Mutations in a nanobody directed at a LytR/AlgR family regulator

The starting design was a 123-residue nanobody modelled against a LytR/AlgR family response regulator transcription factor from Bacteroidota, possibly a single domain of it. All structures and effects came from computation, not from experiment. Numbering runs sequentially along each chain and follows no antibody scheme.

Target: MSDILYIEGLKDYVIIYLVTQKVITLMNIKTIHDLLPKSFFVRVSKSYIINVNNIDSVDNNTVYIGENEIPIGNVYRDHFFNEFVTRKILSK

Starting nanobody: QVQLQESGGGLVQPGGSLRLSCAASGDNFNLYVMGWYRQAPGHQRELVAVKTAGDATIYTESVKGRFTISRDNARKMVYLQMNSLKPEDTAVYYCNAELGPQFRRPGVPYDYWGQGTQVTVSS

The two are predicted to dock like this:
């Protein structure tokens, strides 16, 4: 699970971005999110799930994971920041 | 702005083979996930195979071990090698290019389709 950086949803499949490779699986983003630990994997938009343990930094609209800039959707913003703040508090 | 042109369809006997080709035009070919889809009469269009610019690939279960997707990024070509064809593979096969979500812009198309090529497997 820590090897997963983020997940990108396309039509009827997702691309799972790992540290060293990409993997495609035939499911939609909602389905794969349901199979993952919700404490680590937070949906940040219609197209993206991120692993909070691999976040480098966050601004108002973007999650940074390595060189990747992952946009935060308006509808997902409050949930994401609540989960991110909770994770930071518990991890200290 | 991608245009896709399929070729290589035809009539083949069960157990036979065909190779489909898809020529793409336009810029940024490497930013697209390329794929083959098929549609039989009375059915929804279904994913057959998709491939990123790199090694990531997936097949629908019914074609695993029989079909192989490949792409030539320099020539902007996508191929589908279809072996051990069955009558249930009969369909129109469509080439597809889908731009990754991080590169999409509001109001700009990001999902492109060819016109399709007919594959008929008859006993």
């Amino acid at each position: 699970m820590s090897d997963i950086l983020y997940i990108e949803g396309l039509k009827d499949y997702v691309i799972i971005y790992l540290v060293t490779q990409k993997v495609i699986t035939l499911m939609n983003i909602k389905t794969i999110h349901d199979l993952l630990p919700k404490s680590f994997f937070v949906r940040v938009s219609k197209s993206y799930i991120i692993n909070v343990n691999n976040i480098d930094s966050v601004d108002n609209n973007t999650v940074y994971i390595g060189e990747n800039e992952i946009p935060i959707g308006n509808v997902y913003r409050d949930h994401f920041f609540n989960e991110f703040v909770t994770r930071k508090i518990l991890s200290k | 702005q991608v245009q896709l042109q399929e070729s290589g369809g035809g009539l083949v006997q069960p157990g036979g083979s065909l190779r489909l080709s898809c020529a793409a035009s336009g810029d940024n070919f490497n930013l697209y996930v390329m794929g083959w889809y098929r549609q039989a009469p009375g059915h929804q269009r279904e994913l057959v195979a998709v491939k990123t610019a790199g090694d990531a690939t997936i097949y629908t279960e019914s074609v695993k071990g029989r079909f192989t997707i490949s792409r030539d990024n320099a020539r902007k070509m996508v191929y589908l090698q279809m072996n051990s064809l069955k009558p249930e593979d009969t369909a129109v096969y469509y080439c597809n290019a889908e731009l990754g979500p991080q590169f999409r812009r509001p109001g700009v198309p990001y999902d492109y389709w060819g016109q399709g090529t007919q594959v008929t497997v008859s006993s």

The nanobody covered several target strands and adjoining loops. Its Val33, Leu47, Val50, Ala56 and Ile58 lay over a largely hydrophobic patch formed by target Leu10, Tyr13, Ile24 and Leu26. Its Tyr37, Asn96, Glu98, Asp111 and Trp113 surrounded target Lys11, while Pro101 and Gln102 in CDR3 reached target Tyr48. Each mutant was made from, and compared with, the best design so far, the incumbent.

Under the mutation of Thr52 to Asp in CDR2, predicted binding was better. Threonine had only grazed target Ile15 and Ile24, whereas aspartate formed a salt bridge with target Lys22, a likely source of the gain. Elsewhere, binder Tyr37 gained a hydrogen bond to target Asp12, and binder Asp111 settled against target Lys11. This mutant became the incumbent.

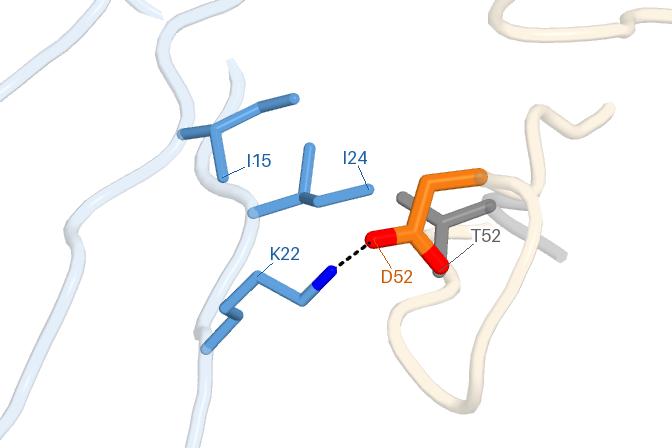
Thr52 to Asp near target Ile15, Lys22 and Ile24, with the old side chain gray, the new one orange and target residues blue. In every panel, a dashed line is a polar contact in that particular model; a bond that most other predictions lack is treated as absent in the text.

What Asp52 to Tyr did to predicted binding was reduce it sharply. No reliable complex emerged, so the new contacts were unknown. A bulky, neutral ring could not have preserved the salt bridge to target Lys22, and aspartate was retained.

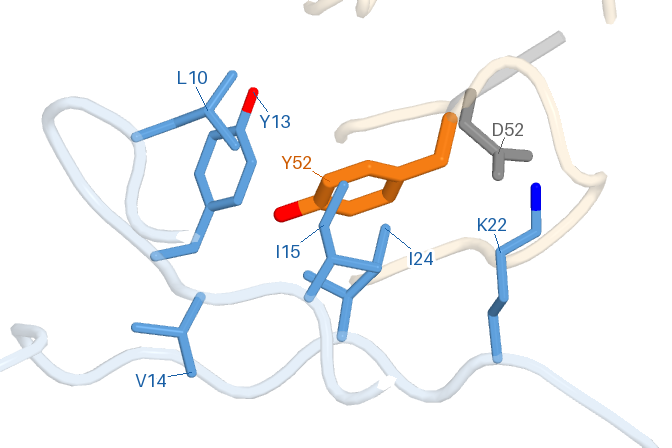
Asp52 to Tyr, overlaid on the incumbent's pose, near target Ile15, Lys22 and Ile24.

Following Pro101 to Leu and Arg104 to Val in CDR3, the target was expected to be bound far more weakly. The nanobody could not be placed with confidence. Proline had nestled among target Glu8, Leu10, Ser47 and Tyr48, while arginine had only brushed Leu10. Losing the rigid, well-seated ring was a plausible cause, but the mutations were not tested separately.

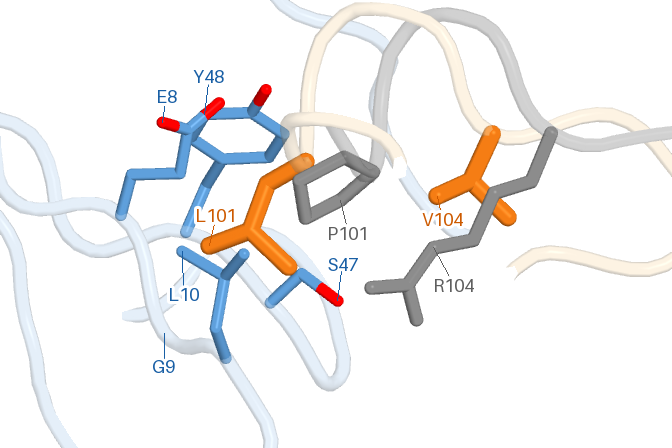
Pro101 to Leu and Arg104 to Val, overlaid on the incumbent's pose, near target Glu8, Leu10, Ser47 and Tyr48.

With Asp111 to Tyr in CDR3, computed binding went up. Tyrosine still lay against target Lys11 but gave up the salt bridge. That lysine also lost its hydrogen bond with binder Asn96, its salt bridge with Glu98 and its contact with Trp113. An aromatic ring can cover a lysine's aliphatic stem well, though the contacts alone did not explain the gain. Tyr111 joined Asp52 in the incumbent.

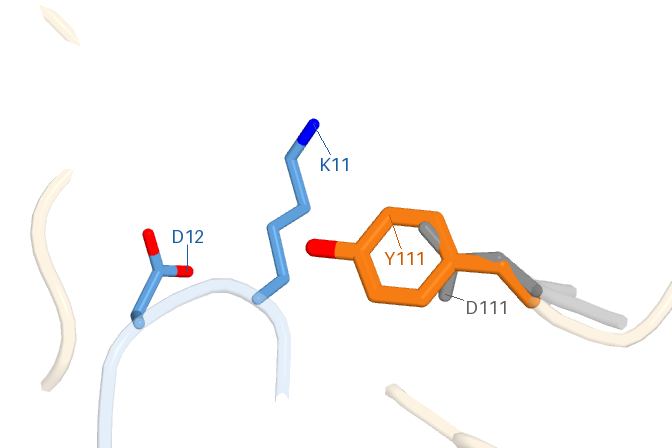
Asp111 to Tyr beside target Lys11 and Asp12.

Under Ile58 to Arg in CDR2, modelled binding was much worse. Isoleucine had rested on target Ile24 and Leu26, and the mutant had no dependable placement. A long, charged side chain probably suited this nonpolar surface poorly.

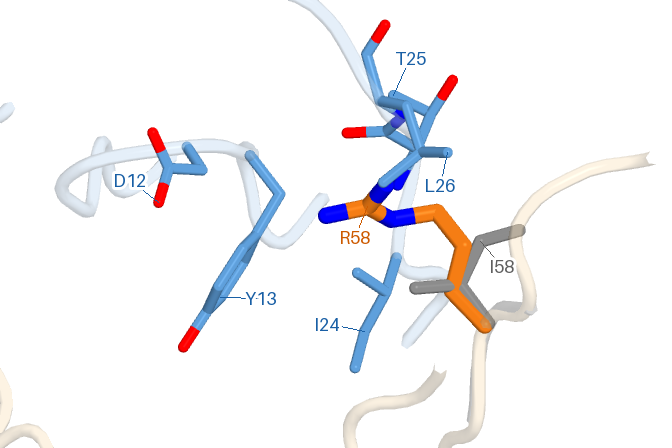
Ile58 to Arg, overlaid on the incumbent's pose, near target Ile24 and Leu26.

The Glu98 to Asp mutation in CDR3 reduced predicted binding. Glutamate had lain against target Leu10 and Lys11 and hydrogen-bonded to the Lys11 backbone. Aspartate kept the Leu10 contact and hydrogen-bonded to target Tyr13, but no longer engaged Lys11. With the charge unchanged, the shorter reach was the likely reason, and glutamate stayed.

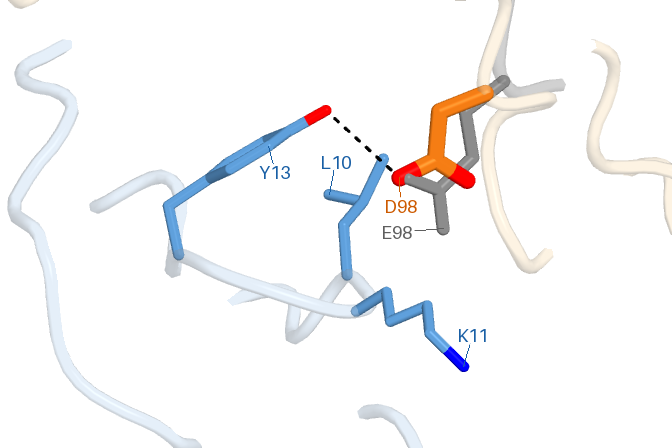
Glu98 to Asp near target Leu10, Lys11 and Tyr13.

After Val33 to Phe in CDR1 and Asp52 to Ser, the target was predicted to be held far less well. The model settled on no convincing arrangement. Phenylalanine may have crowded target Leu10 and Tyr13, where valine had fitted, and serine lacked the charge to pair with target Lys22. Either could have been responsible.

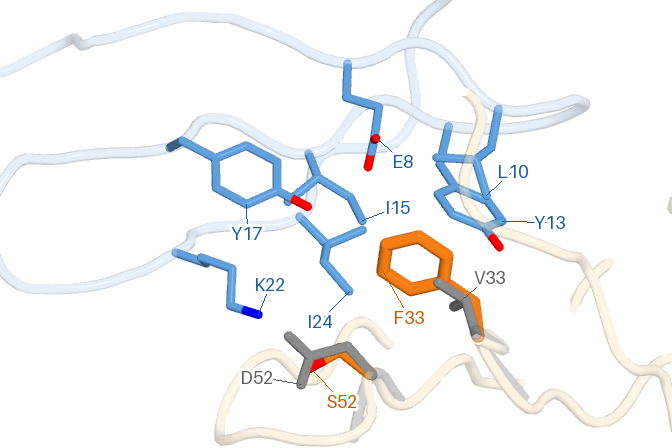
Val33 to Phe and Asp52 to Ser, overlaid on the incumbent's pose, near target Leu10, Tyr13 and Lys22.

With Tyr111 to Ser, expected binding fell steeply, and the docking became uncertain. Serine offered neither tyrosine's broad surface against target Lys11 nor the earlier aspartate's charge. This suggested that tyrosine had contributed more than the mere removal of an acid.

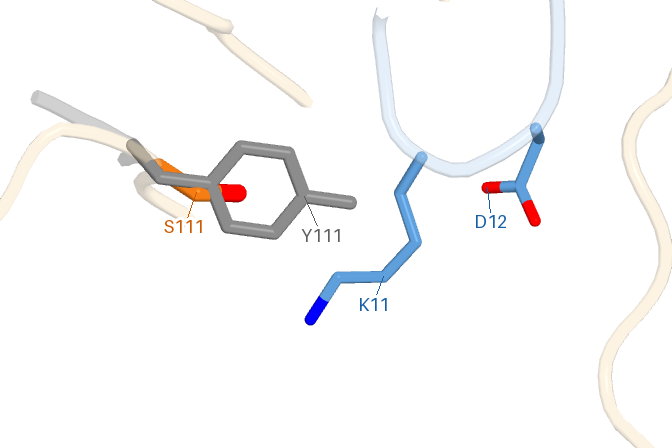
Tyr111 to Ser beside target Lys11 and Asp12.

Under Val50 to Lys and Thr57 to Ser in CDR2, computed binding was far worse. No trustworthy complex was found. Valine had sat against target Tyr13 and Ile24, whereas threonine had scarcely met Ile24. Placing a charge in the hydrophobic patch seemed the likelier fault, although neither mutation was isolated.

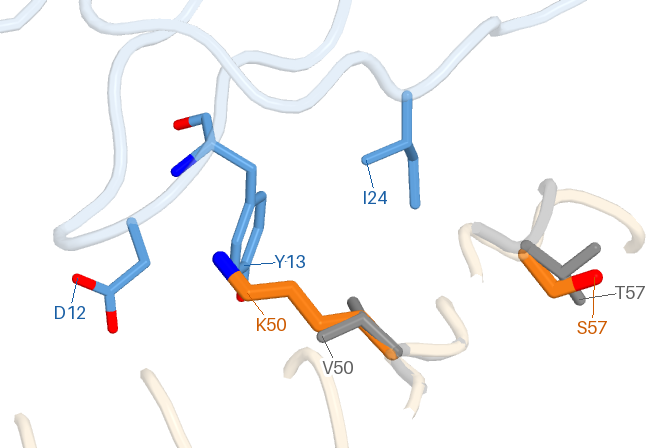
Val50 to Lys and Thr57 to Ser, overlaid on the incumbent's pose, near target Tyr13 and Ile24.

Combining Val33 to Glu with Gln102 to Phe greatly reduced predicted binding and left the nanobody's position unresolved. Glutamate brought a charge to the site facing target Leu10 and Tyr13, while phenylalanine replaced a residue whose backbone had hydrogen-bonded to target Tyr48. Their shares of the loss could not be separated.

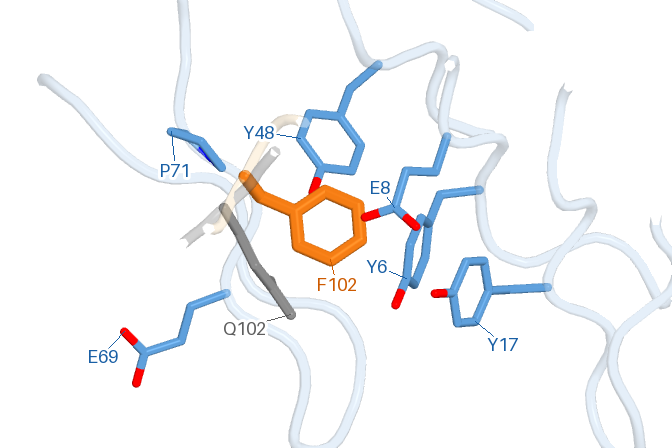
Gln102 to Phe, overlaid on the incumbent's pose, near target Tyr6, Glu8 and Tyr48.

Following Asp52 to Asn and Thr57 to Tyr, the target was expected to be bound much more weakly. The complex could not be modelled reliably. Asparagine resembles aspartate in shape but cannot form a salt bridge with target Lys22. That again pointed to charge, though the added bulk at position 57, near target Ile24, might also have mattered.

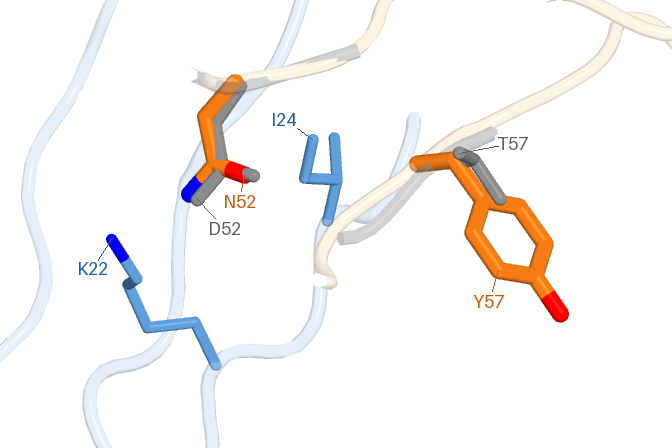
Asp52 to Asn and Thr57 to Tyr, overlaid on the incumbent's pose, near target Lys22 and Ile24.

With Tyr111 to Arg, modelled binding dropped a long way, and no firm placement remained. Arginine would have set a positive charge beside target Lys11, where the ring had lain. Repulsion was a reasonable inference, since both an acid and an aromatic residue had been accommodated there.

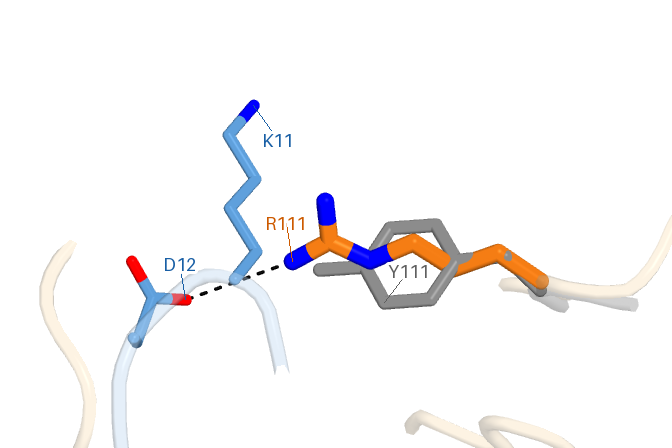
Tyr111 to Arg beside target Lys11 and Asp12.

Under Ala56 to Leu in CDR2 and Tyr111 to Ser, predicted binding was much poorer, with no credible docking. Alanine had fitted against target Lys22 and Ile24, and leucine may have been too large. However, Ser111 alone had already caused a large loss, so little could be learned about leucine.

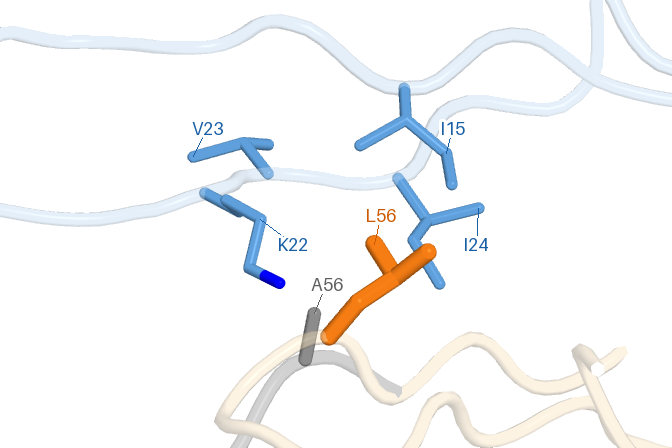
Ala56 to Leu, overlaid on the incumbent's pose, near target Ile15, Lys22 and Ile24.

Pairing Thr57 to Lys with Gln102 to Arg improved predicted binding. Lysine, like threonine, only skimmed target Ile24. Arginine kept glutamine's backbone hydrogen bond to target Tyr48, lay against and hydrogen-bonded to target Tyr6 and Tyr48, and formed a salt bridge with target Glu8. A long cationic side chain suits such an aromatic, acidic corner, so arginine was the likelier contributor, though it was never tested alone. Both mutations entered the incumbent.

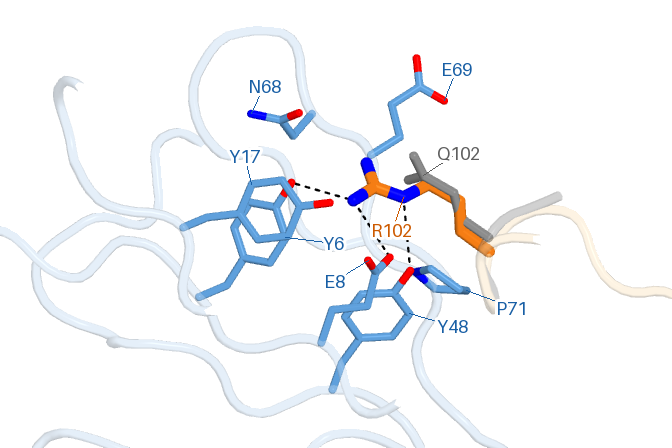
Gln102 to Arg near target Tyr6, Glu8 and Tyr48.

After Glu98 to Pro and Arg102 to Met, the target was computed to be bound far less well. Proline touched target Leu10 but lost glutamate's contacts with target Lys11 and Tyr13, and methionine found no lasting partner. The nanobody shifted, with its Val33 moving from target Leu10 to Ile15 and its Pro101 leaving target Glu8 and Leu10. New contacts, binder Ile58 with target Thr25 and a salt bridge from binder Arg104 to target Glu8, evidently did not compensate.

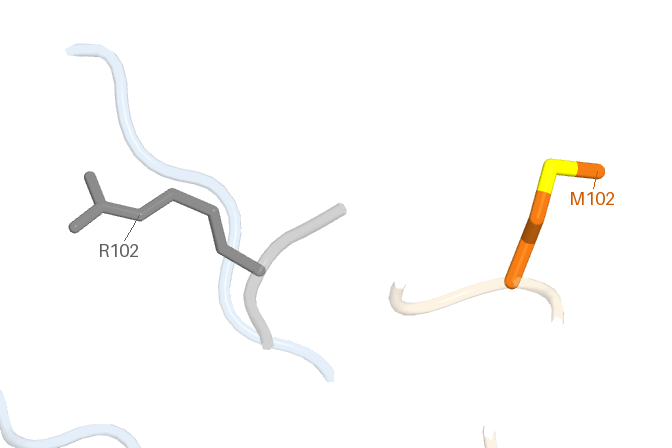
Arg102 to Met, with the old binder overlaid on the new pose and no target residue close enough to draw.

With Asp52 to Met and Arg102 to Tyr, expected binding went down sharply, and the model gave no secure arrangement. The pair removed the charges that had met target Lys22 and Glu8. Neutral bulk apparently could not stand in, though the effect of each mutation was unknown.

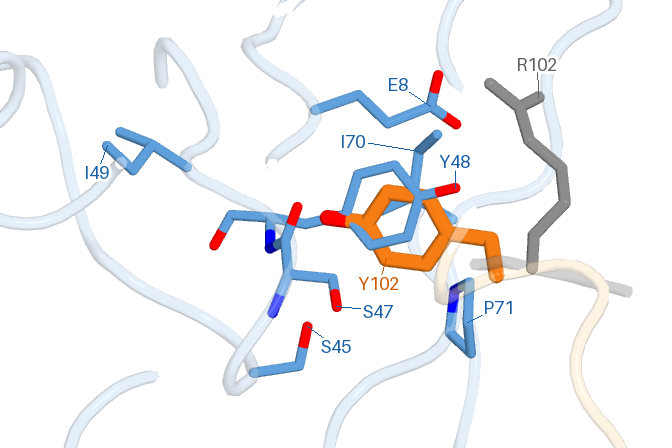
Arg102 to Tyr, overlaid on the incumbent's pose, near target Glu8, Ser47 and Tyr48.

Under Ala56 to Arg and Ile58 to Phe, predicted binding was far worse, and the placement was doubtful. Arginine would have brought bulk and like charge to alanine's site beside target Lys22, while phenylalanine may have fitted target Ile24 and Leu26 less neatly than isoleucine. Neither could be blamed individually.

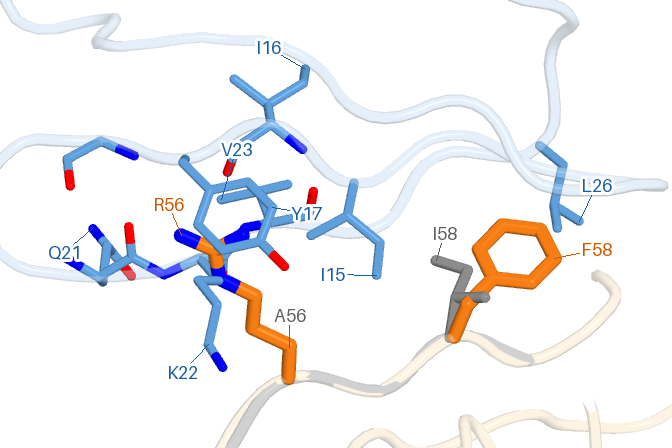
Ala56 to Arg and Ile58 to Phe, overlaid on the incumbent's pose, near target Lys22 and Leu26.

The best design overall therefore carried Asp52, Lys57, Arg102 and Tyr111. It was predicted to bind far better than the starting nanobody, through a confidently modelled interface.

Final nanobody: QVQLQESGGGLVQPGGSLRLSCAASGDNFNLYVMGWYRQAPGHQRELVAVKDAGDAKIYTESVKGRFTISRDNARKMVYLQMNSLKPEDTAVYYCNAELGPRFRRPGVPYYYWGQGTQVTVSS

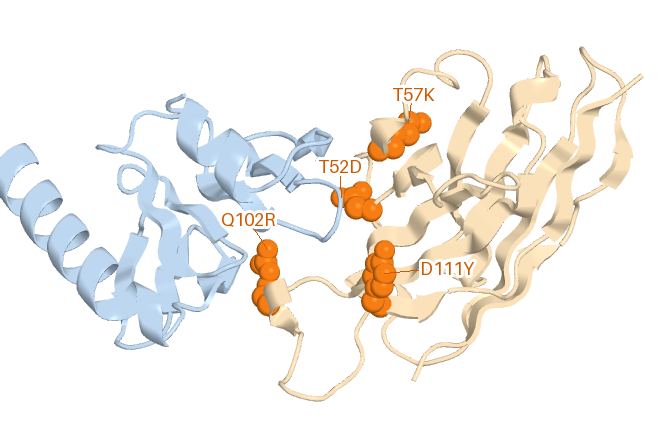
The final complex, with the target pale blue, the binder pale orange and side chains that differ from the start as orange spheres.

The predictions favored a compact hydrophobic center, with binder Val33, Leu47, Val50, Ala56 and Ile58 over target Leu10, Tyr13, Ile24 and Leu26. Around it they favored an acid at binder position 52 for target Lys22, and arginine at 102 for target Tyr6, Glu8 and Tyr48, with Pro101 seated alongside. Target Lys11 was best served by glutamate's reach at 98 and a tyrosine ring at 111, while binder Tyr37 hydrogen-bonded to target Asp12. On evidence drawn partly from paired mutations, the changes to avoid were charge or extra bulk in the center, loss of the charges at 52 and 102, a shorter side chain at 98, and a small neutral or cationic residue at 111.